Researcher: This site on the YokE-like PH domain-containing protein from Frankiaceae mixes exposed hydrophobic side chains with charged residues and strand backbone. How can a small helical binder cover the greasy parts while satisfying the polar ones?

The target sequence: MGAGLFVENPVSVTCFLRGAADAVPPRWSFGVLILDGRTLTWRSFYYCSRNRVTRLPSRLDVEQVREVRGAEKFKIKADLFRIVVCQSTSGRLELGLPALDVPLVRRAIQRDQGESFPVSG

The starting minibinder, 88 residues: MEDINALRFAVSLALALSNFPGSDYITKLQTMAEELEENSDKEPYKDLLQLLEKLYEEYKKEVKEDDKIEKAILKEMKEAIKRAKKAA

Here is the predicted structure of the unmutated complex.
Amino acid sequence: MGAGLFVENPVSVTCFLRGAADAVPPRWSFGVLILDGRTLTWRSFYYCSRNRVTRLPSRLDVEQVREVRGAEKFKIKADLFRIVVCQSTSGRLELGLPALDVPLVRRAIQRDQGESFPVSG
Amino acid sequence: MEDINALRFAVSLALALSNFPGSDYITKLQTMAEELEENSDKEPYKDLLQLLEKLYEEYKKEVKEDDKIEKAILKEMKEAIKRAKKAA
Repeated sequence: MGAGLFVENPVSVTCFLRGAADAVPPRWSFGVLILDGRTLTWRSFYYCSRNRVTRLPSRLDVEQVREVRGAEKFKIKADLFRIVVCQSTSGRLELGLPALDVPLVRRAIQRDQGESFPVSG
Repeated sequence: MEDINALRFAVSLALALSNFPGSDYITKLQTMAEELEENSDKEPYKDLLQLLEKLYEEYKKEVKEDDKIEKAILKEMKEAIKRAKKAA
């Protein structure tokens, strides 16, 4: 099976995004996450232009999948969404995804990292 | 392949749209989508598509003219439904 073809067709899902990584909004912003081969991009619904696209770090480690909690509930319905917490080389970021899309997104992230496991420290 | 990706996006948009306005259809949509994940039969995809079309029409009636983000989501939902129907 070809490792470079984990996602044969672009996959789009709705996604709240926030984090400390470069170009990632520091506060929850709503948009579309696009999984296209090894490229993960996100575009905001806030800026009426679909040309404003954020390229996410290509290597993400899923640290946790957690429920929406606290003040997040004012923006993100906990019944519908889960928060995928990721680490990357440029910082932490979080993806608020419909619960049904979480396995799809995790699988896409995991396929992209299949050859990167460190053998020794 | 393309039709399932378009269908998944339409579900994702419908769930996100329901996040902004309240709707009783969300429980039904989520239940049907979960059944779709457990079974991979084409018949649940048709039922889900019909539910999505119904939900789109309900949201279209409720979205206010000055609500830019909900209008953008609704437009994308219509496009995704159209793509899913074309492939089916």

Modeller: Helix 1 lies along the target strand carrying Thr14, helix 2 reaches target Leu80 and Leu100, and helix 4 covers target Phe30 and Phe45. All structures and binding effects here are computed, and none is an experimental measurement.

Researcher: Each candidate is compared with the reference, the best design so far. What does Phe9→Lys do in binder helix 1?

Modeller: It is predicted to be very harmful. Phe9 lies against target Ser12, Val13 and Val32, and with lysine no reliable complex emerges. The starting design may depend on that ring's nonpolar cover.

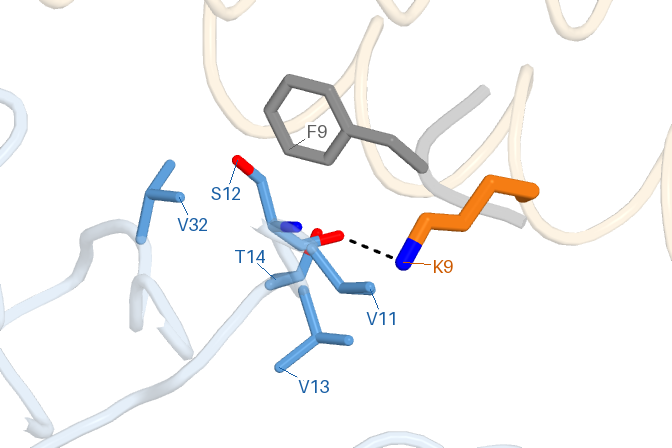
Phe9→Lys near target Ser12, Val13 and Val32, with the old side chain gray, the new one orange and target residues blue. Here and below, any dashes link polar atoms that lie close in one sampled model; the text goes by what most predictions agree on, which may be fewer bonds.

Researcher: And Phe9→Met with Ala33→Ser?

Modeller: The pair is strongly disfavored by the calculation, and the binder's placement becomes uncertain. Methionine is hydrophobic but lacks a flat ring, while serine puts a hydroxyl where helix 2 meets target Leu100. Either could be responsible.

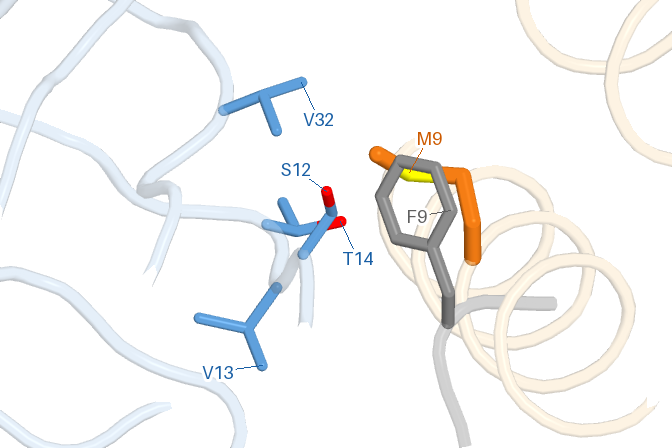
Phe9→Met near target Ser12, Val13 and Val32.

Researcher: What about Ser12→Arg with Glu34→Leu?

Modeller: This candidate is far inferior by the score, with no dependable pose. Binder Ser12 hydrogen-bonds to target Thr14 and Asp101, whereas Glu34 only grazes target Leu100. I suspect arginine is too long for the serine's niche.

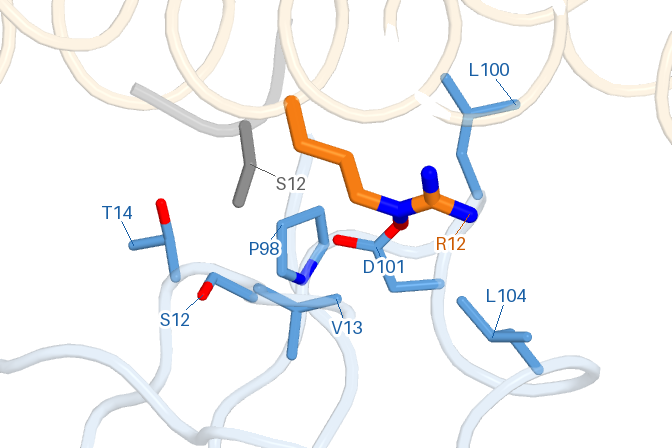
Ser12→Arg near target Thr14 and Asp101.

Researcher: Suppose Ser12→Val accompanies Phe9→Met.

Modeller: That is a much poorer predicted binder, without a trustworthy arrangement. Valine is small but has no hydroxyl to offer target Thr14 or Asp101. The ring at binder position 9 goes too, so the blame cannot be divided.

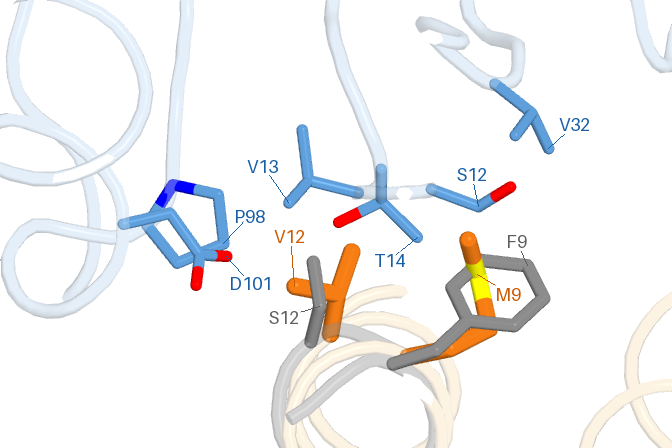
Ser12→Val and Phe9→Met, laid onto the earlier pose, near target Val13, Thr14, Val32 and Asp101.

Researcher: How does Phe9→Lys fare with Leu55→His and Ala87→Gln?

Modeller: It is much less likely to bind, by the model, and again has no settled position. Binder Leu55 in helix 3 and Ala87 in helix 4 have no lasting target contacts, and replacing them does not offset the loss of Phe9.

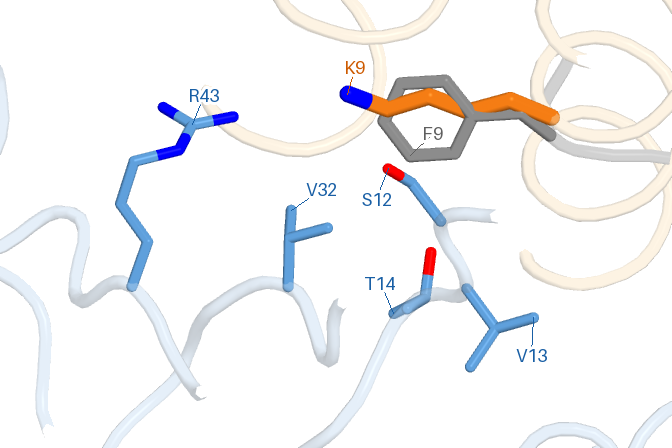
Phe9→Lys near target Ser12, Val13, Val32 and Arg43.

Researcher: Take Leu15→Tyr, Asn19→Asp and Glu76→Thr together.

Modeller: They are predicted to be severely harmful, leaving no credible complex. In the reference, Leu15 rests on target Pro98, Asn19 hydrogen-bonds to the backbone of target Lys75 and Lys77, and Glu76 forms salt bridges with target Arg43 and Arg50. Aspartate lacks the amide donor and threonine the charge, so several losses are plausible.

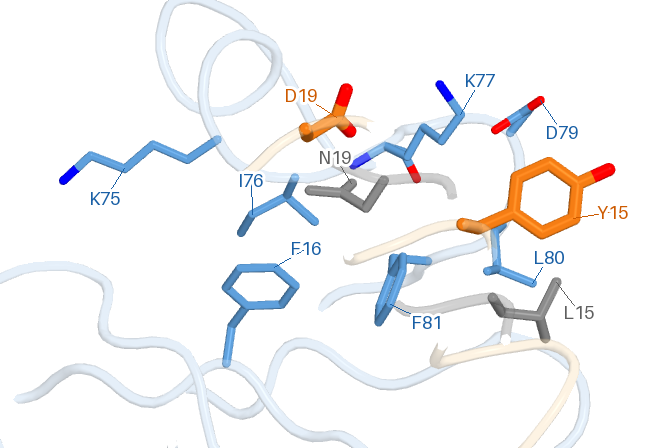
Leu15→Tyr and Asn19→Asp near target Lys75, Lys77, Leu80 and Phe81.

Researcher: What follows from Glu2→Lys, Ala16→Glu and Ala33→Leu?

Modeller: The calculation heavily disfavors them and cannot place the binder reliably. The original residues touch target Asn9, Thr14 with Phe30, and Leu100, respectively. Burying a carboxylate at position 16 could be costly, although that replacement is not isolated.

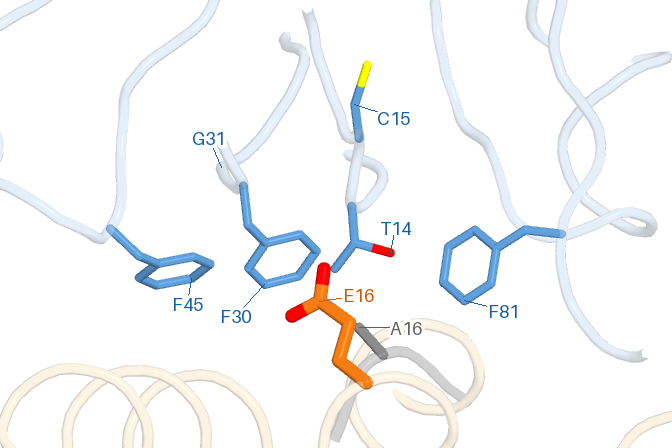
Ala16→Glu, laid onto the earlier pose, near target Thr14, Phe30 and Phe81.

Researcher: And Ala16→Gly alone?

Modeller: It is predicted to be helpful, and becomes the reference. Alanine presses against target Thr14 and Phe30; glycine only brushes them and Phe81. Glycine usually destabilizes a helix, but removing the methyl may let this one sit more comfortably against the target.

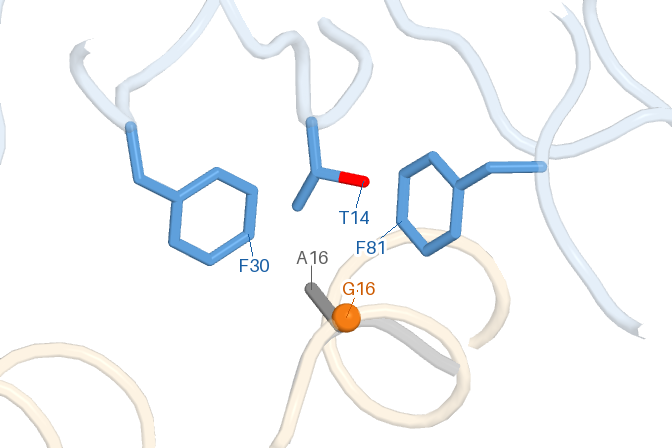
Ala16→Gly near target Thr14, Phe30 and Phe81.

Researcher: On that background, what of Phe9→Lys, Thr31→Lys and Ile73→Ala?

Modeller: The candidate is superior by the score, and all three carry forward. Binder Lys9 retains contact with target Ser12, though close to the like charge of Arg43. Ala73 still meets target Phe30 and Phe45, and Lys31 makes no lasting contact. Binder Leu13 trades packing against target Thr14 for a backbone hydrogen bond, Ser12 loses one bond to Thr14, and Ile69 reaches Phe30. Smaller residues at 16 and 73 may allow a fit that no longer needs Phe9, but no single replacement earns the credit.

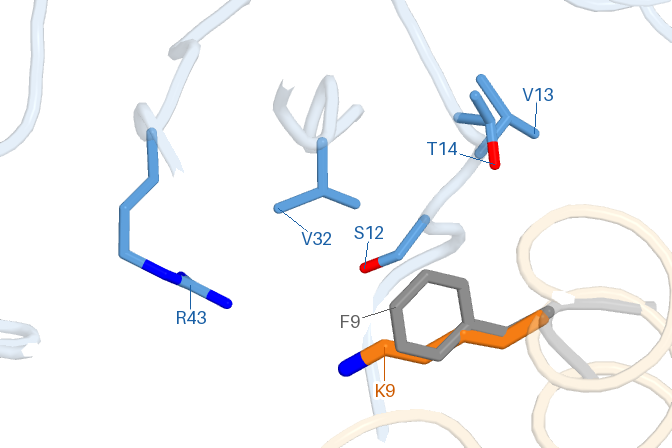
Phe9→Lys near target Ser12, Val13, Val32 and Arg43.

Researcher: How about Asn19→Lys, Phe20→Tyr and Ala73→Ser?

Modeller: These make a far poorer predicted binder. In the loop after helix 1, Lys19 merely skims target Lys77, giving up asparagine's backbone hydrogen bond and contacts with target Phe16 and Phe81. Tyr20 loses target Phe30, while Ser73 keeps its aromatic neighbors. The lost loop contacts, or a hydroxyl against those rings, could explain it.

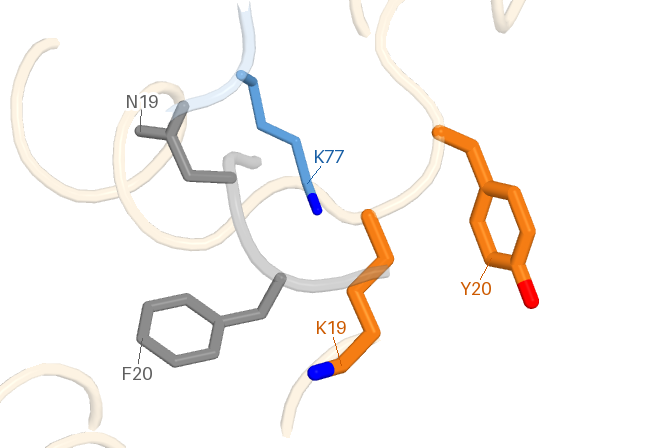
Asn19→Lys and Phe20→Tyr near target Lys77, with the old binder laid onto the new pose.

Researcher: What happens with Phe20→Met and Glu37→Phe?

Modeller: The calculation favors this pair, which becomes the reference. Met20 gives up target Phe30, but Phe37 in helix 2 reaches target Leu100, with which glutamate had no stable contact. Binder Arg8 adds contacts with target Val11 and Val13, and Ser12 regains its bond to Thr14, although Asn19 stops lying against Lys77. Covering leucine with a ring is a plausible gain, unproven because the replacements come together.

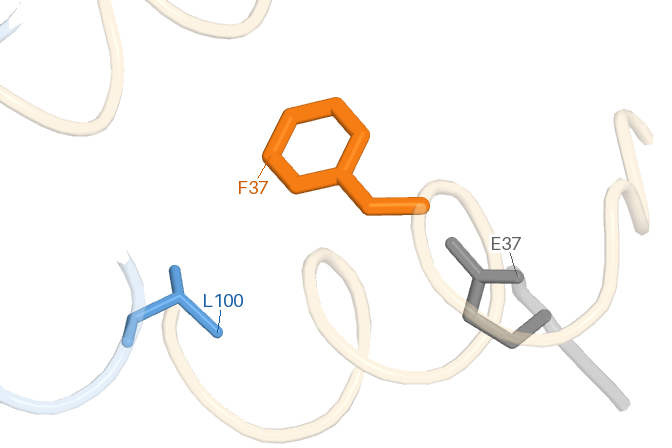
Glu37→Phe near target Leu100, with the old binder laid onto the new pose.

Researcher: And Ala33→Val with Glu76→His?

Modeller: By the model, that is far less likely to bind. Val33 makes fuller contact with target Leu100, and His76 stays against target Phe45, but the salt bridge to Arg43 disappears. Binder Arg8 and Pro21 also lose target Val11 and Leu80, respectively. The missing negative charge is my leading suspect.

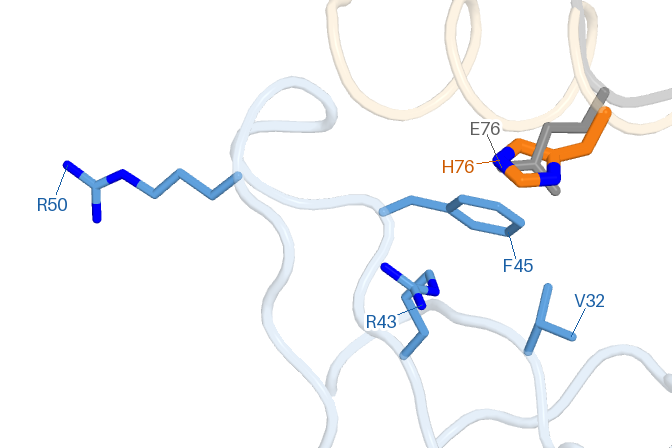
Glu76→His near target Arg43, Phe45 and Arg50.

Researcher: What does Lys68→Phe do in helix 4?

Modeller: It is predicted to be harmless, scoring about the same, so the reference keeps lysine. Neither side chain engages the target, so the ring presumably has nothing there to cover.

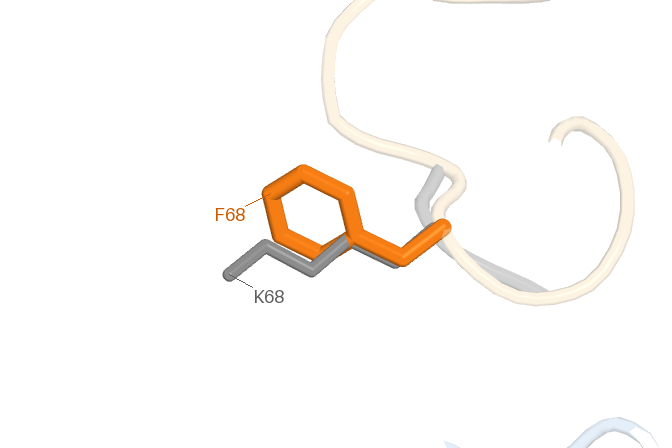
Lys68→Phe, with no target residue close enough to draw.

Researcher: Consider Leu15→Tyr, Glu76→Leu and Glu79→Tyr.

Modeller: The combination is greatly inferior by the score and yields no convincing pose. Binder Leu15 now nestles among target Leu80, Pro98 and Leu100, where tyrosine may be too bulky. Leucine at 76 cannot pair with target Arg43, and Glu79 has no regular target partner to lose.

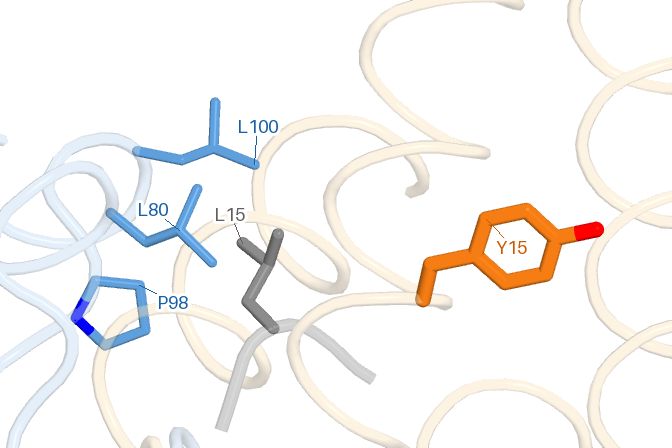
Leu15→Tyr, laid onto the earlier pose, near target Leu80, Pro98 and Leu100.

Researcher: What about Glu79→Lys by itself?

Modeller: It is strongly disfavored by the calculation. Neither residue holds a target contact, yet the binder shifts: its Arg8 loses target Val11, Leu15 loses Leu100, and Pro21 loses Leu80. Local contacts do not explain this, though reversing a charge could act at longer range.

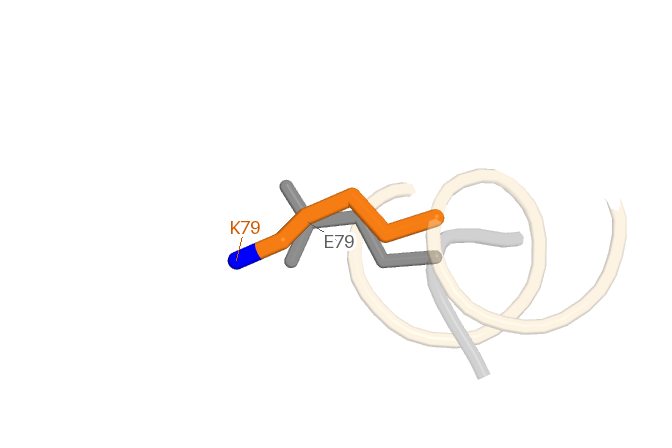
Glu79→Lys, with the old binder laid onto the new pose and no target residue close enough to draw.

Researcher: And Arg8→Glu, Val11→Leu and Gly16→Ala, all in helix 1?

Modeller: They give a much poorer predicted binder whose position is unresolved. Binder Arg8 lies across target Val11, Val13 and Leu104 and forms a salt bridge with Asp101, which glutamate would probably repel. The other replacements add bulk near target Leu100 and Thr14, and may contribute.

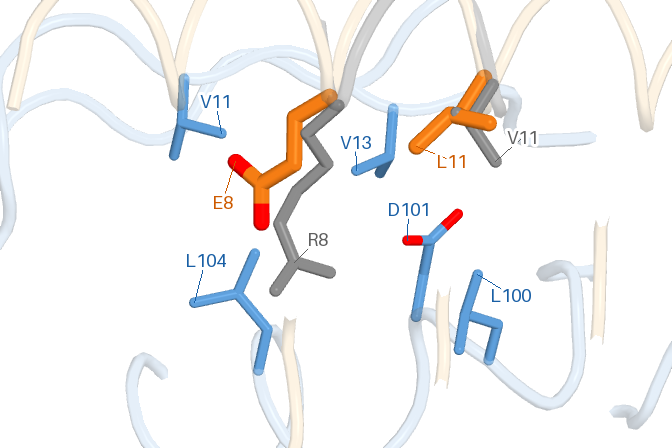
Arg8→Glu and Val11→Leu, laid onto the earlier pose, near target Val11, Val13, Leu100, Asp101 and Leu104.

Researcher: How does Glu76→Tyr fare alone?

Modeller: It is predicted to be very harmful, and no reliable complex remains. Tyrosine might lie against target Phe45 as glutamate does, but cannot form the salt bridge with Arg43. This isolated replacement supports the inference that charge matters here, consistent with the threonine, histidine and leucine candidates.

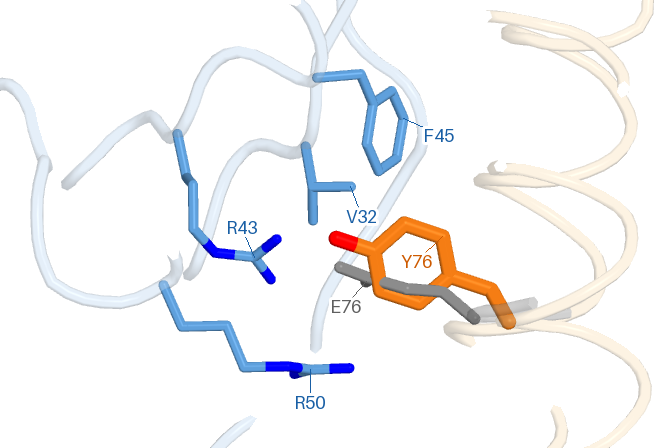
Glu76→Tyr, laid onto the earlier pose, near target Arg43, Phe45 and Arg50.

Researcher: What of Leu15→Arg with Gln30→Thr?

Modeller: That candidate is far inferior by the score. Arg15 keeps target Leu80 but loses Pro98 and Leu100, and Thr30 in helix 2 drops glutamine's faint contacts with both leucines. Binder Glu34 gains Leu100, while Arg8 loses target Val11 and Ile69 loses Phe45. A long, charged side chain probably suits the hydrophobic patch at 15 poorly.

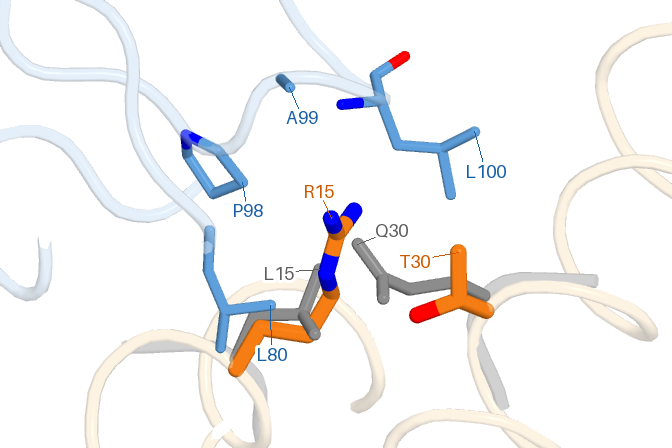
Leu15→Arg and Gln30→Thr near target Leu80, Pro98 and Leu100.

Researcher: Which design comes out best overall?

Modeller: The reference carrying Phe9→Lys, Ala16→Gly, Phe20→Met, Thr31→Lys, Glu37→Phe and Ile73→Ala. It is a far better predicted binder than the start, with a confidently modelled interface.

Its sequence: MEDINALRKAVSLALGLSNMPGSDYITKLQKMAEELFENSDKEPYKDLLQLLEKLYEEYKKEVKEDDKIEKAALKEMKEAIKRAKKAA

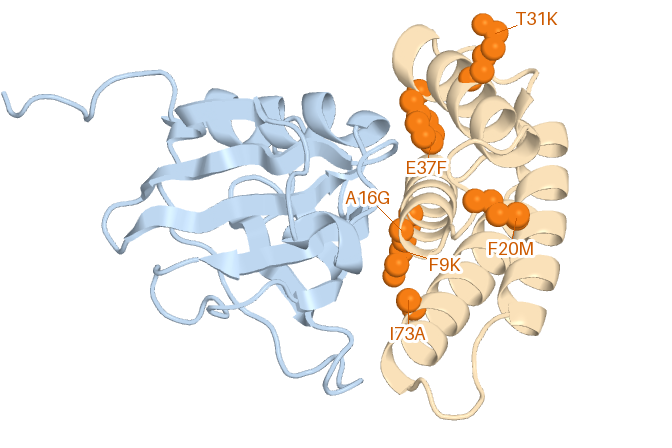
The final complex, with the target pale blue, the binder pale orange and side chains that differ from the start as orange spheres.

Researcher: So what does this target want from a binder?

Modeller: The predictions favor polar anchors flanked by well-fitted hydrophobic contacts. Binder Arg8 pairs with target Asp101, Ser12 hydrogen-bonds to Thr14 and Asp101, the Leu13 backbone bonds to Thr14, and Glu76 pairs with Arg43. Nonpolar side chains cover two patches: binder Leu15, Pro21, Ile26 and Phe37 over target Leu80, Pro98 and Leu100, and binder Leu13, Ile69 and Ala73 around target Phe30 and Phe45. Position 16 does best as glycine, and lysine at 9 is accommodated only alongside other replacements.

The calculations argue against losing the acid at 76 or placing lysine at 79. Less certainly, because those replacements come in groups, they argue against an acid at 8, losing the small hydroxyl side chain at 12, bulk or charge at 15, and charged substitutes for Asn19.